Mutating a minibinder against a Verrucomicrobiales acyl-CoA thioesterase

The target was an acyl-CoA thioesterase from Verrucomicrobiales.

Target sequence: MNGTCHRYERVVAFPDTDASGWVHFTKILAYAEEAEHSYLRQCGLPVFDPAKGGWPRVKVSCEYRKPLRFEDRIEVRLALSRMGGTSVTWNFEIAKMDGEIAARGEMTAVKVNAAGLPETIPGEERKLLEGGK

Starting minibinder: GMTATLEYDEYRGMYVVTVTLPDEEPSMKHEEINPRYFGADDDGDDNEVTFPLGNVTLNVRIDPDDPDLLIFTVTRGDEEPITLTAELQ

The two are predicted to dock like this:
């Protein structure tokens, strides 16, 4: 992870697991989504507002290293990787409390208007995403 | 060897490609794509995008001869590519 990152902690819930007792890998992607939402709230940006648009995720890539189980305490680490004219790309890692990396990947969200069409990220929002100033 | 599966997640509006590499660690990789936003940035073609995923590459394109057809091509090195198709939702 480059530089300072946003950290989002949670505990694996029973509904996140399947009959094997492990978290299904699609639920792991949902944890990354929760971290992104947490970051947007911290920046003072809406996660989704039908009147104003939102930040749909358009690309996610993830590699899975270690299983997660019910009651595992995890930290999702999210760092800005790239900003385009209309998009933001994040690197993420999901770590267990012992430091083991369970998953890592990249995801890209696009700023859209109320009609669902991509629009340029305004400079004020860009500054908030880059450092909260 | 390398295998791949494709599904559409109706609730999130995303196509999900799962690549399994039993001879590697990590042995499983996912790529999720919303093709509605191809061309949202200047990074790629309006009808095509390519994703690097470690040593695997996923190309996703709308068939030039059939605008309702998505074509997913997964490659690793010089191995035979895996091609998957889906209806554009």
């Amino acid at each position: 992870m480059n530089g300072t990152c946003h950290r989002y902690e949670r505990v694996v819930a029973f509904p996140d697991t399947d009959a094997s007792g492990w978290v299904h890998f699609t639920k792991i992607l949902a944890y990354a989504e929760e971290a992104e939402h947490s970051y947007l709230r911290q920046c003072g940006l809406p996660v989704f507002d039908p009147a104003k648009g939102g930040w749909p995720r358009v690309k996610v890539s993830c590699e899975y290293r270690k299983p997660l189980r019910f009651e595992d305490r995890i930290e999702v680490r999210l760092a800005l990787s790239r900003m385009g004219g209309t998009s933001v790309t994040w690197n993420f890692e999901i770590a267990k409390m012992d430091g083991e990396i369970a998953a890592r990947g990249e995801m890209t969200a696009v700023k859209v208007n109320a009609a669902g069409l991509p629009e340029t990220i305004p400079g004020e929002e860009r500054k908030l995403l880059e450092g909260g100033k | 060897g390398m295998t791949a599966t494709l599904e559409y997640d109706e609730y999130r509006g995303m196509y999900v490609v799962t690549v399994t590499l039993p001879d590697e660690e990590p042995s499983m990789k996912h790529e999720e794509i919303n093709p509605r936003y191809f061309g949202a940035d200047d990074d790629g073609d309006d009808n095509e995008v390519t994703f690097p995923l470690g040593n695997v590459t996923l190309n996703v394109r709308i068939d030039p001869d059939d605008p309702d057809l998505l074509i997913f091509t997964v490659t690793r090195g010089d191995e035979e590519p895996i091609t998957l198709t889906a209806e554009l939702q």

All structures and binding effects described here were predicted by computation, and none was measured.

Trial 1, E32K+A40M, made the binder less likely to bind, by the model. In the parent, here the starting design, Glu32 lay against target Leu29 and shared a backbone hydrogen bond with target Val60. The binder's Ala40 sat in a loop against target Val110 and Pro118. The variant could not be placed reliably on the target. Methionine may have been too large for the alanine's spot, but either mutation could have been responsible.

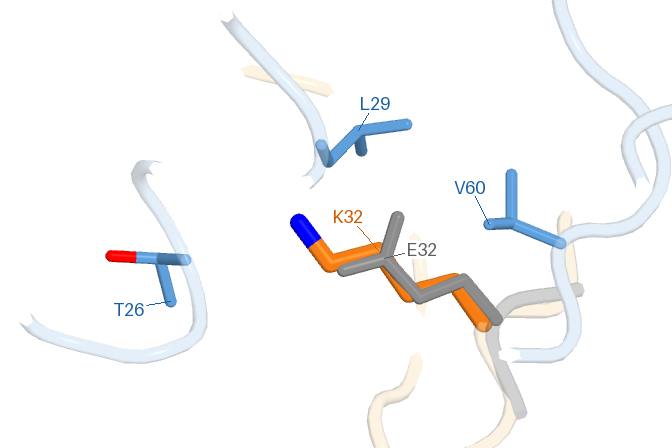
E32K beside target Thr26, Leu29 and Val60, with the old side chain gray, the new one orange and target residues blue. Only one of the repeated predictions is pictured each time, with dashes for its possible hydrogen bonds; some don't hold up in repeat predictions, and the text doesn't count them.

Trial 2 introduced P26E+N34I+D43A, and the model rated binding less likely. The parent's Pro26 had rested on target Glu63 and Arg65, its Asn34 had paired through the backbone with target Val58, and its Asp43 had grazed target Arg82. No dependable bound structure emerged, so the cause remained open.

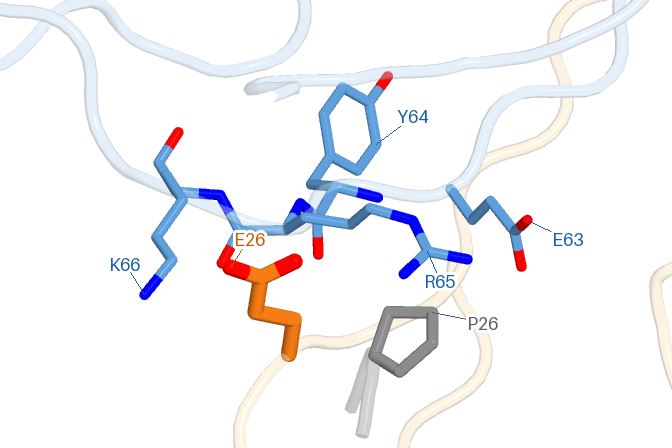
P26E, overlaid on the parent's pose, near target Glu63, Tyr64, Arg65 and Lys66.

With T18S+K29E, trial 3 was less likely to bind, by the model. Binder position 18 only brushed target Phe25 as either residue. The binder's Lys29, however, had formed a salt bridge with target Glu63, and glutamate put two negative charges close together. Repulsion was the likeliest explanation.

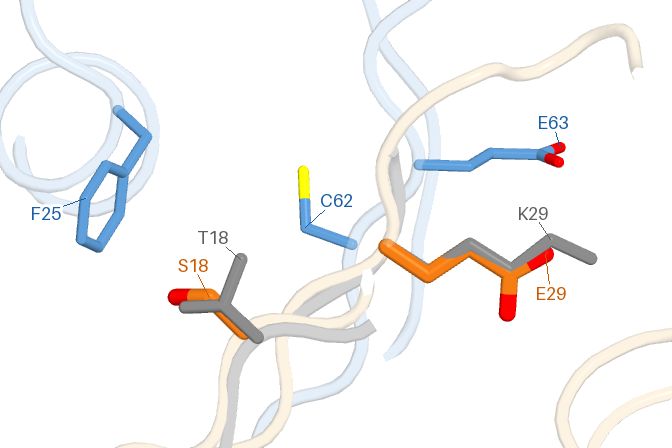
K29E and T18S with target Phe25, Cys62 and Glu63.

In trial 4, N34Y+A40E left the design far less likely to bind, by the model. Its position on the target became uncertain, as in the earlier trials that changed binder Asn34 or Ala40. Tyrosine may have crowded the pairing with target Val58, and a charged glutamate would be a poor partner for nonpolar target Val110 and Pro118. Neither effect was isolated.

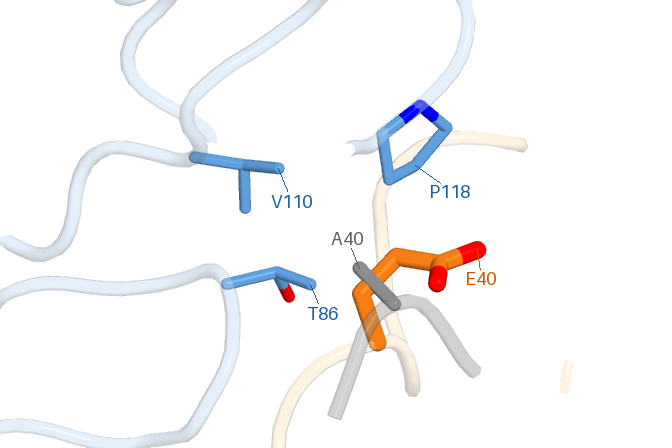
A40E near target Thr86, Val110 and Pro118.

Trial 5, P26A+M28K+R36G, was about as likely to bind as the parent, by the model. The binder's Ala26 kept contact with target Glu63 but not Arg65. Its Lys28 lost methionine's packing against target Tyr64 while retaining the backbone hydrogen bond, and its Gly36 gave up only faint contacts. New contacts elsewhere, including binder Tyr37 with target Val110 and Gly116, may have compensated. The parent was kept.

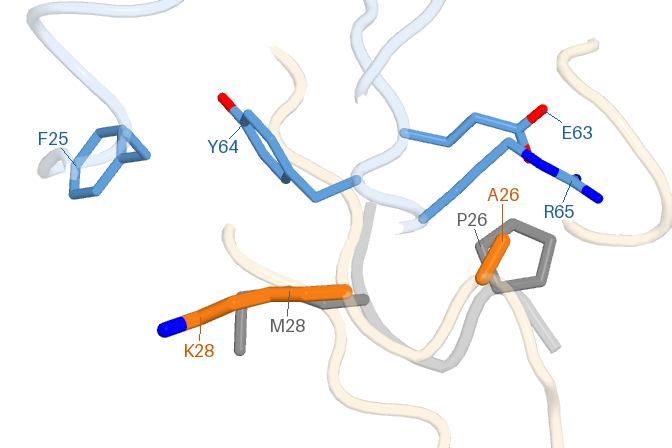
M28K and P26A with target Phe25, Glu63, Tyr64 and Arg65.

Trial 6 combined K29L+E32L+F51V and was far more likely to bind, by the model, becoming the new parent. The binder's Leu32 kept the backbone bond to target Val60 and replaced a charge with a hydrocarbon beside target Leu29, plausibly a better match because nonpolar groups are cheaper to remove from water. The binder's Leu29 still touched target Glu63, without the salt bridge, and its Val51 met target Lys59 as phenylalanine had. Elsewhere, binder Val16 gained contact with target Phe25, while binder Asp41 lost hydrogen bonds to target Thr86 and Ser87. The gain belonged to the combination, and it showed that those polar contacts could be given up.

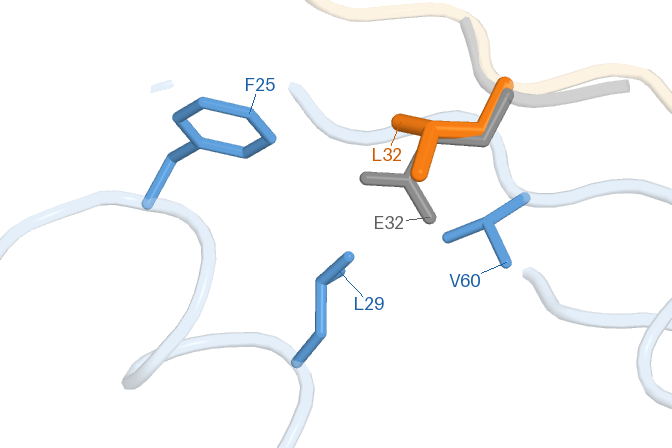
E32L beside target Phe25, Leu29 and Val60.

E31F+D43E, in trial 7, made binding more likely, by the model, and this variant took over as parent. The binder's Phe31 lay against target Ser61, without the hydrogen bond that glutamate had made. In a binder loop, Asp43 had lacked a stable partner, whereas Glu43, longer by one carbon, formed salt bridges with target Lys59 and Arg82. Broader nonpolar cover and better charge pairing could both have contributed.

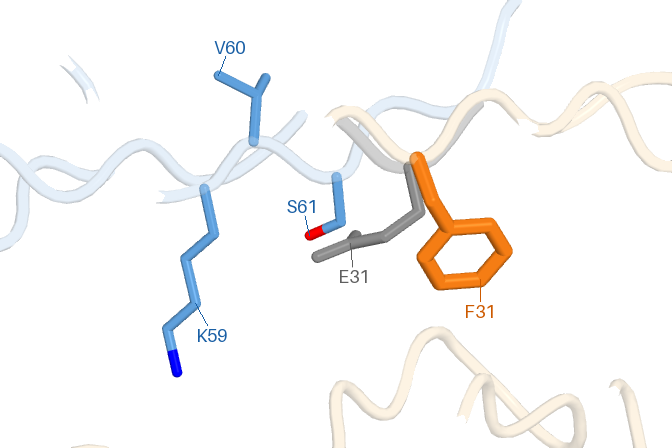
E31F near target Lys59, Val60 and Ser61.

Trial 8 tested E7D+L53F, and the model found binding about equally likely. Binder position 7 lost a marginal touch on target Phe25. The binder's Phe53 kept leucine's contacts with target Ser61 and Cys62 and also reached Glu63 and Gly105, but the backbone bond from binder Met28 to target Tyr64 disappeared. The wider contact brought no net benefit, and the parent stayed.

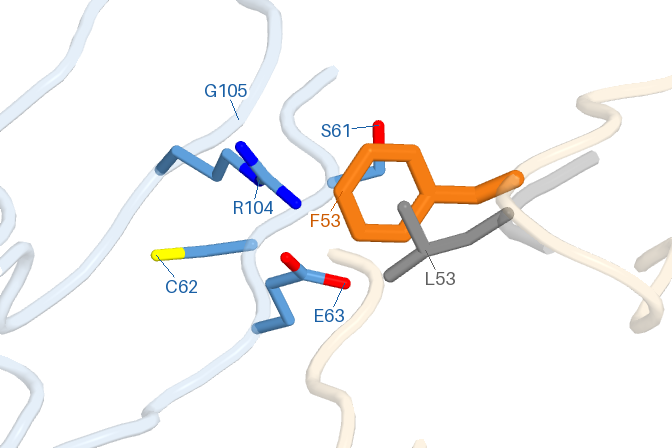
L53F with target Ser61, Cys62, Glu63, Arg104 and Gly105.

For trial 9, H30Q+N34S+D41N, the modelled likelihood of binding was essentially unchanged. The binder's Gln30 preserved histidine's contact with target Phe25 and backbone bond to Cys62, and added a hydrogen bond to target Tyr64. Its Ser34 paired with target Val58 as asparagine had, so a small polar residue was tolerated there. Binder Asn41 met target Pro118, while binder Tyr37 slipped off target Pro56 and Val112. Nothing was carried forward.

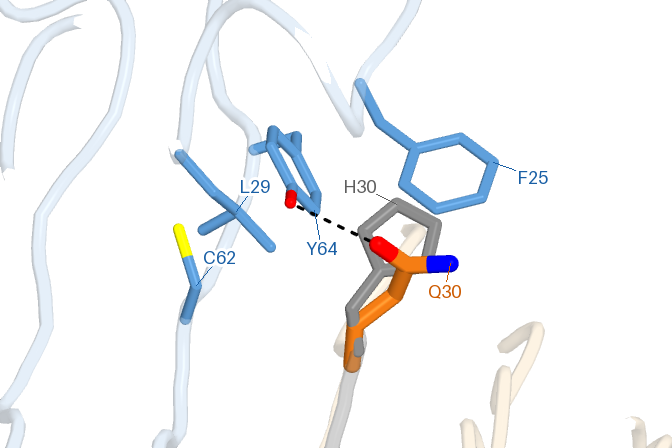
H30Q among target Phe25, Leu29, Cys62 and Tyr64.

Trial 10, P26L+Y37I, was neither more nor less likely to bind, by the model. Binder position 26 moved from target Glu63 and Arg65 to Trp22. The binder's Tyr37 had spanned target Pro56, Val58 and Val112, whereas the smaller isoleucine touched Val58 and Lys59. These loops seemed able to trade one set of contacts for another, and the parent remained.

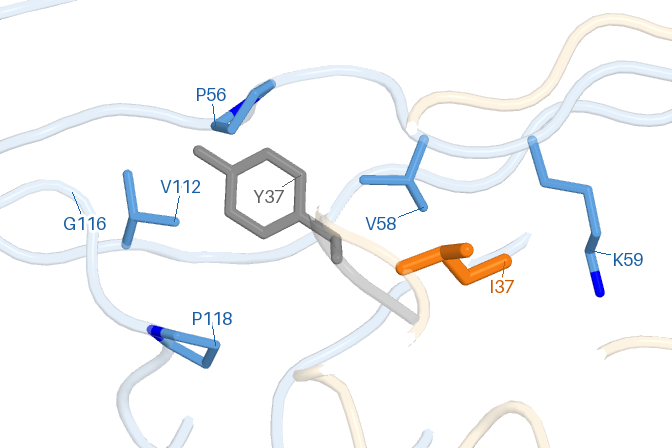
Y37I with target Pro56, Val58, Lys59, Val112, Gly116 and Pro118.

Trial 11 brought in E25Y+L32W+V51T and was roughly as likely to bind as the parent, by the model. The binder's Trp32 kept leucine's contacts with target Leu29 and Val60 and extended to Phe25, so the site had room for a large ring. Binder Tyr25 hydrogen-bonded to the backbone of target Arg65, while binder position 51 stayed peripheral. The additions did not displace the parent.

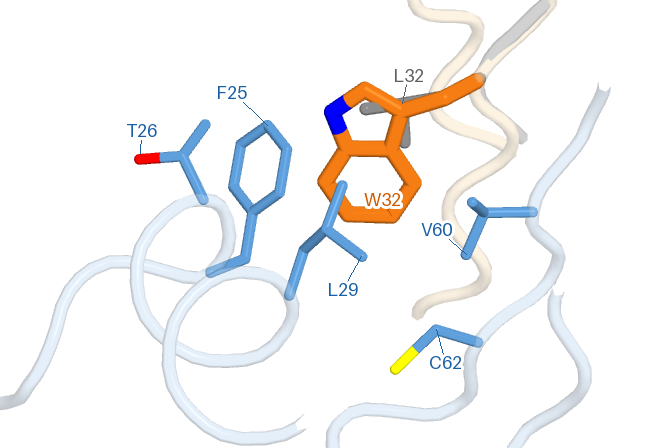
L32W near target Phe25, Thr26, Leu29, Val60 and Cys62.

After F31E+R36H in trial 12, the model considered the design less likely to bind. The binder's Glu31 regained its hydrogen bond to target Ser61, binder Leu53 lost contact with target Cys62, and binder His36 had no lasting partner. Since Arg36 had hardly engaged the target and its replacement was tolerated in trial 5, losing the binder's Phe31 was the more probable cause. A nonpolar ring seemed worth more here than the hydrogen bond.

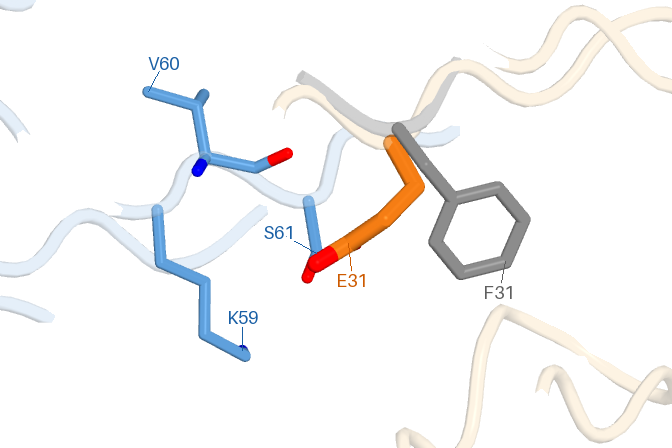
F31E beside target Lys59, Val60 and Ser61.

Trial 13, S27D+H30K+I33G, was far less likely to bind, by the model. The contacts did not explain the drop: binder positions 27 and 33 touched the target only lightly before and after, and binder Lys30 retained contact with target Phe25 and Cys62 while adding Tyr64. Glycine may have loosened the binder's pairing strand, or lysine's charge may have sat poorly among aromatic rings.

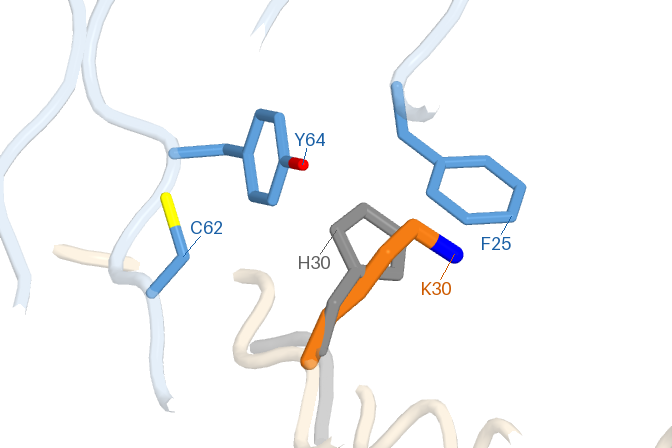
H30K with target Phe25, Cys62 and Tyr64.

In trial 14, H30Q+I33F+E43D left binding about as likely as before, by the model. Binder Gln30 again hydrogen-bonded to target Tyr64, and binder Phe33, like isoleucine, only skimmed target Val58 and Lys59. The binder's Asp43 kept the salt bridges to target Lys59 and Arg82, so glutamate's extra length was not essential. The parent was retained.

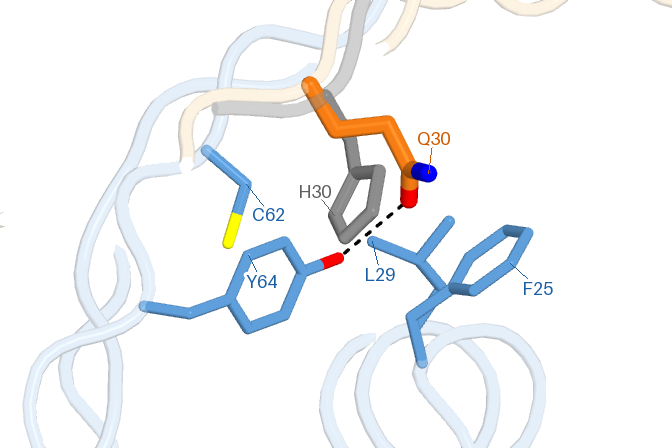
H30Q near target Phe25, Leu29, Cys62 and Tyr64.

Trial 15 paired E25D+E43D, with no appreciable change in the modelled likelihood of binding. Binder position 25 stayed at the fringe, near target Arg65. This time the binder's Asp43 lost the salt bridges, and its Met28 lost the backbone bond to target Tyr64. The parent stayed, but the result suggested that those bridges mattered little and that Phe31 explained more of trial 7.

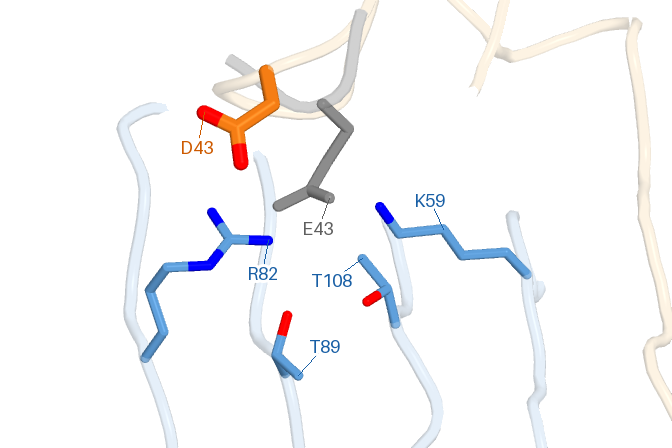
E43D with target Lys59, Arg82, Thr89 and Thr108.

With L29V+R36Y, trial 16 was about level with the parent in its likelihood of binding, by the model. The binder's Val29 touched target Glu63 as leucine had, and its Tyr36 merely grazed target Gly116. A smaller nonpolar residue appeared sufficient at binder position 29, and neither mutation was kept.

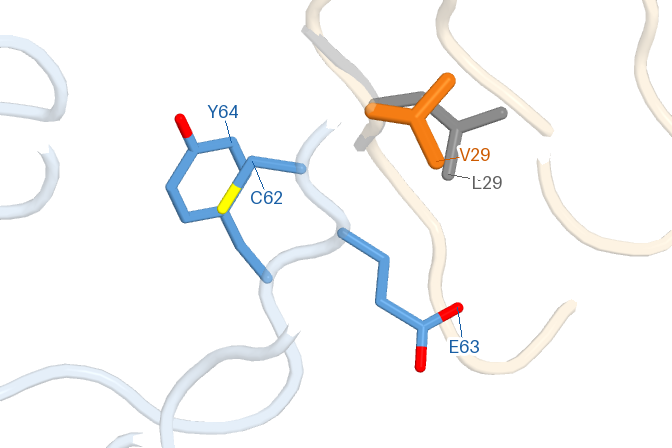
L29V near target Cys62, Glu63 and Tyr64.

The best design was the one from trial 7, carrying K29L+E31F+E32L+D43E+F51V. By the model it was far more likely to bind than the starting design, and its interface was predicted with confidence.

Final minibinder: GMTATLEYDEYRGMYVVTVTLPDEEPSMLHFLINPRYFGADDEGDDNEVTVPLGNVTLNVRIDPDDPDLLIFTVTRGDEEPITLTAELQ

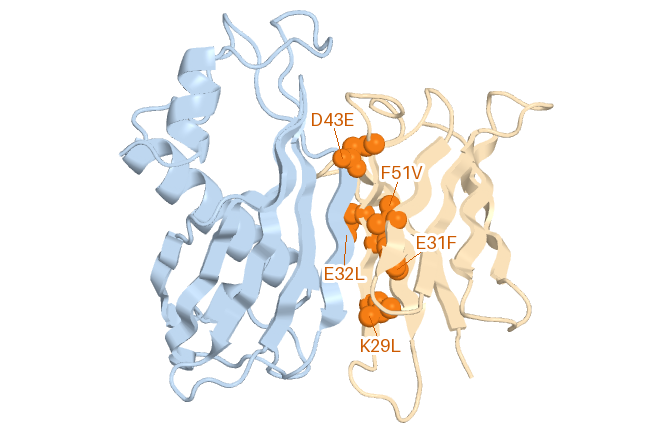
The final complex, with the target pale blue, the binder pale orange and side chains that differ from the start as orange spheres.

The predictions favored a binder strand whose residues 28, 30, 32 and 34 paired through the backbone with target Tyr64, Cys62, Val60 and Val58. Along it, they favored leucine or tryptophan at binder position 32 against target Leu29, phenylalanine at 31 over target Ser61, leucine or valine at 29 beside target Glu63, and histidine or glutamine at 30 near target Phe25. Small residues were the safer choice at binder positions 34 (asparagine or serine) and 40 (alanine, against target Val110). Binder Tyr37 and Leu53 added packing but tolerated other hydrophobic residues, and the salt bridges from position 43 appeared optional.

The predictions argued against glutamate at binder positions 29 and 31. Less certainly, they argued against bulky residues at 34 and 40, lysine at 30 or 32, and glycine at 33. Because mutations always came in groups, each of these preferences was an inference.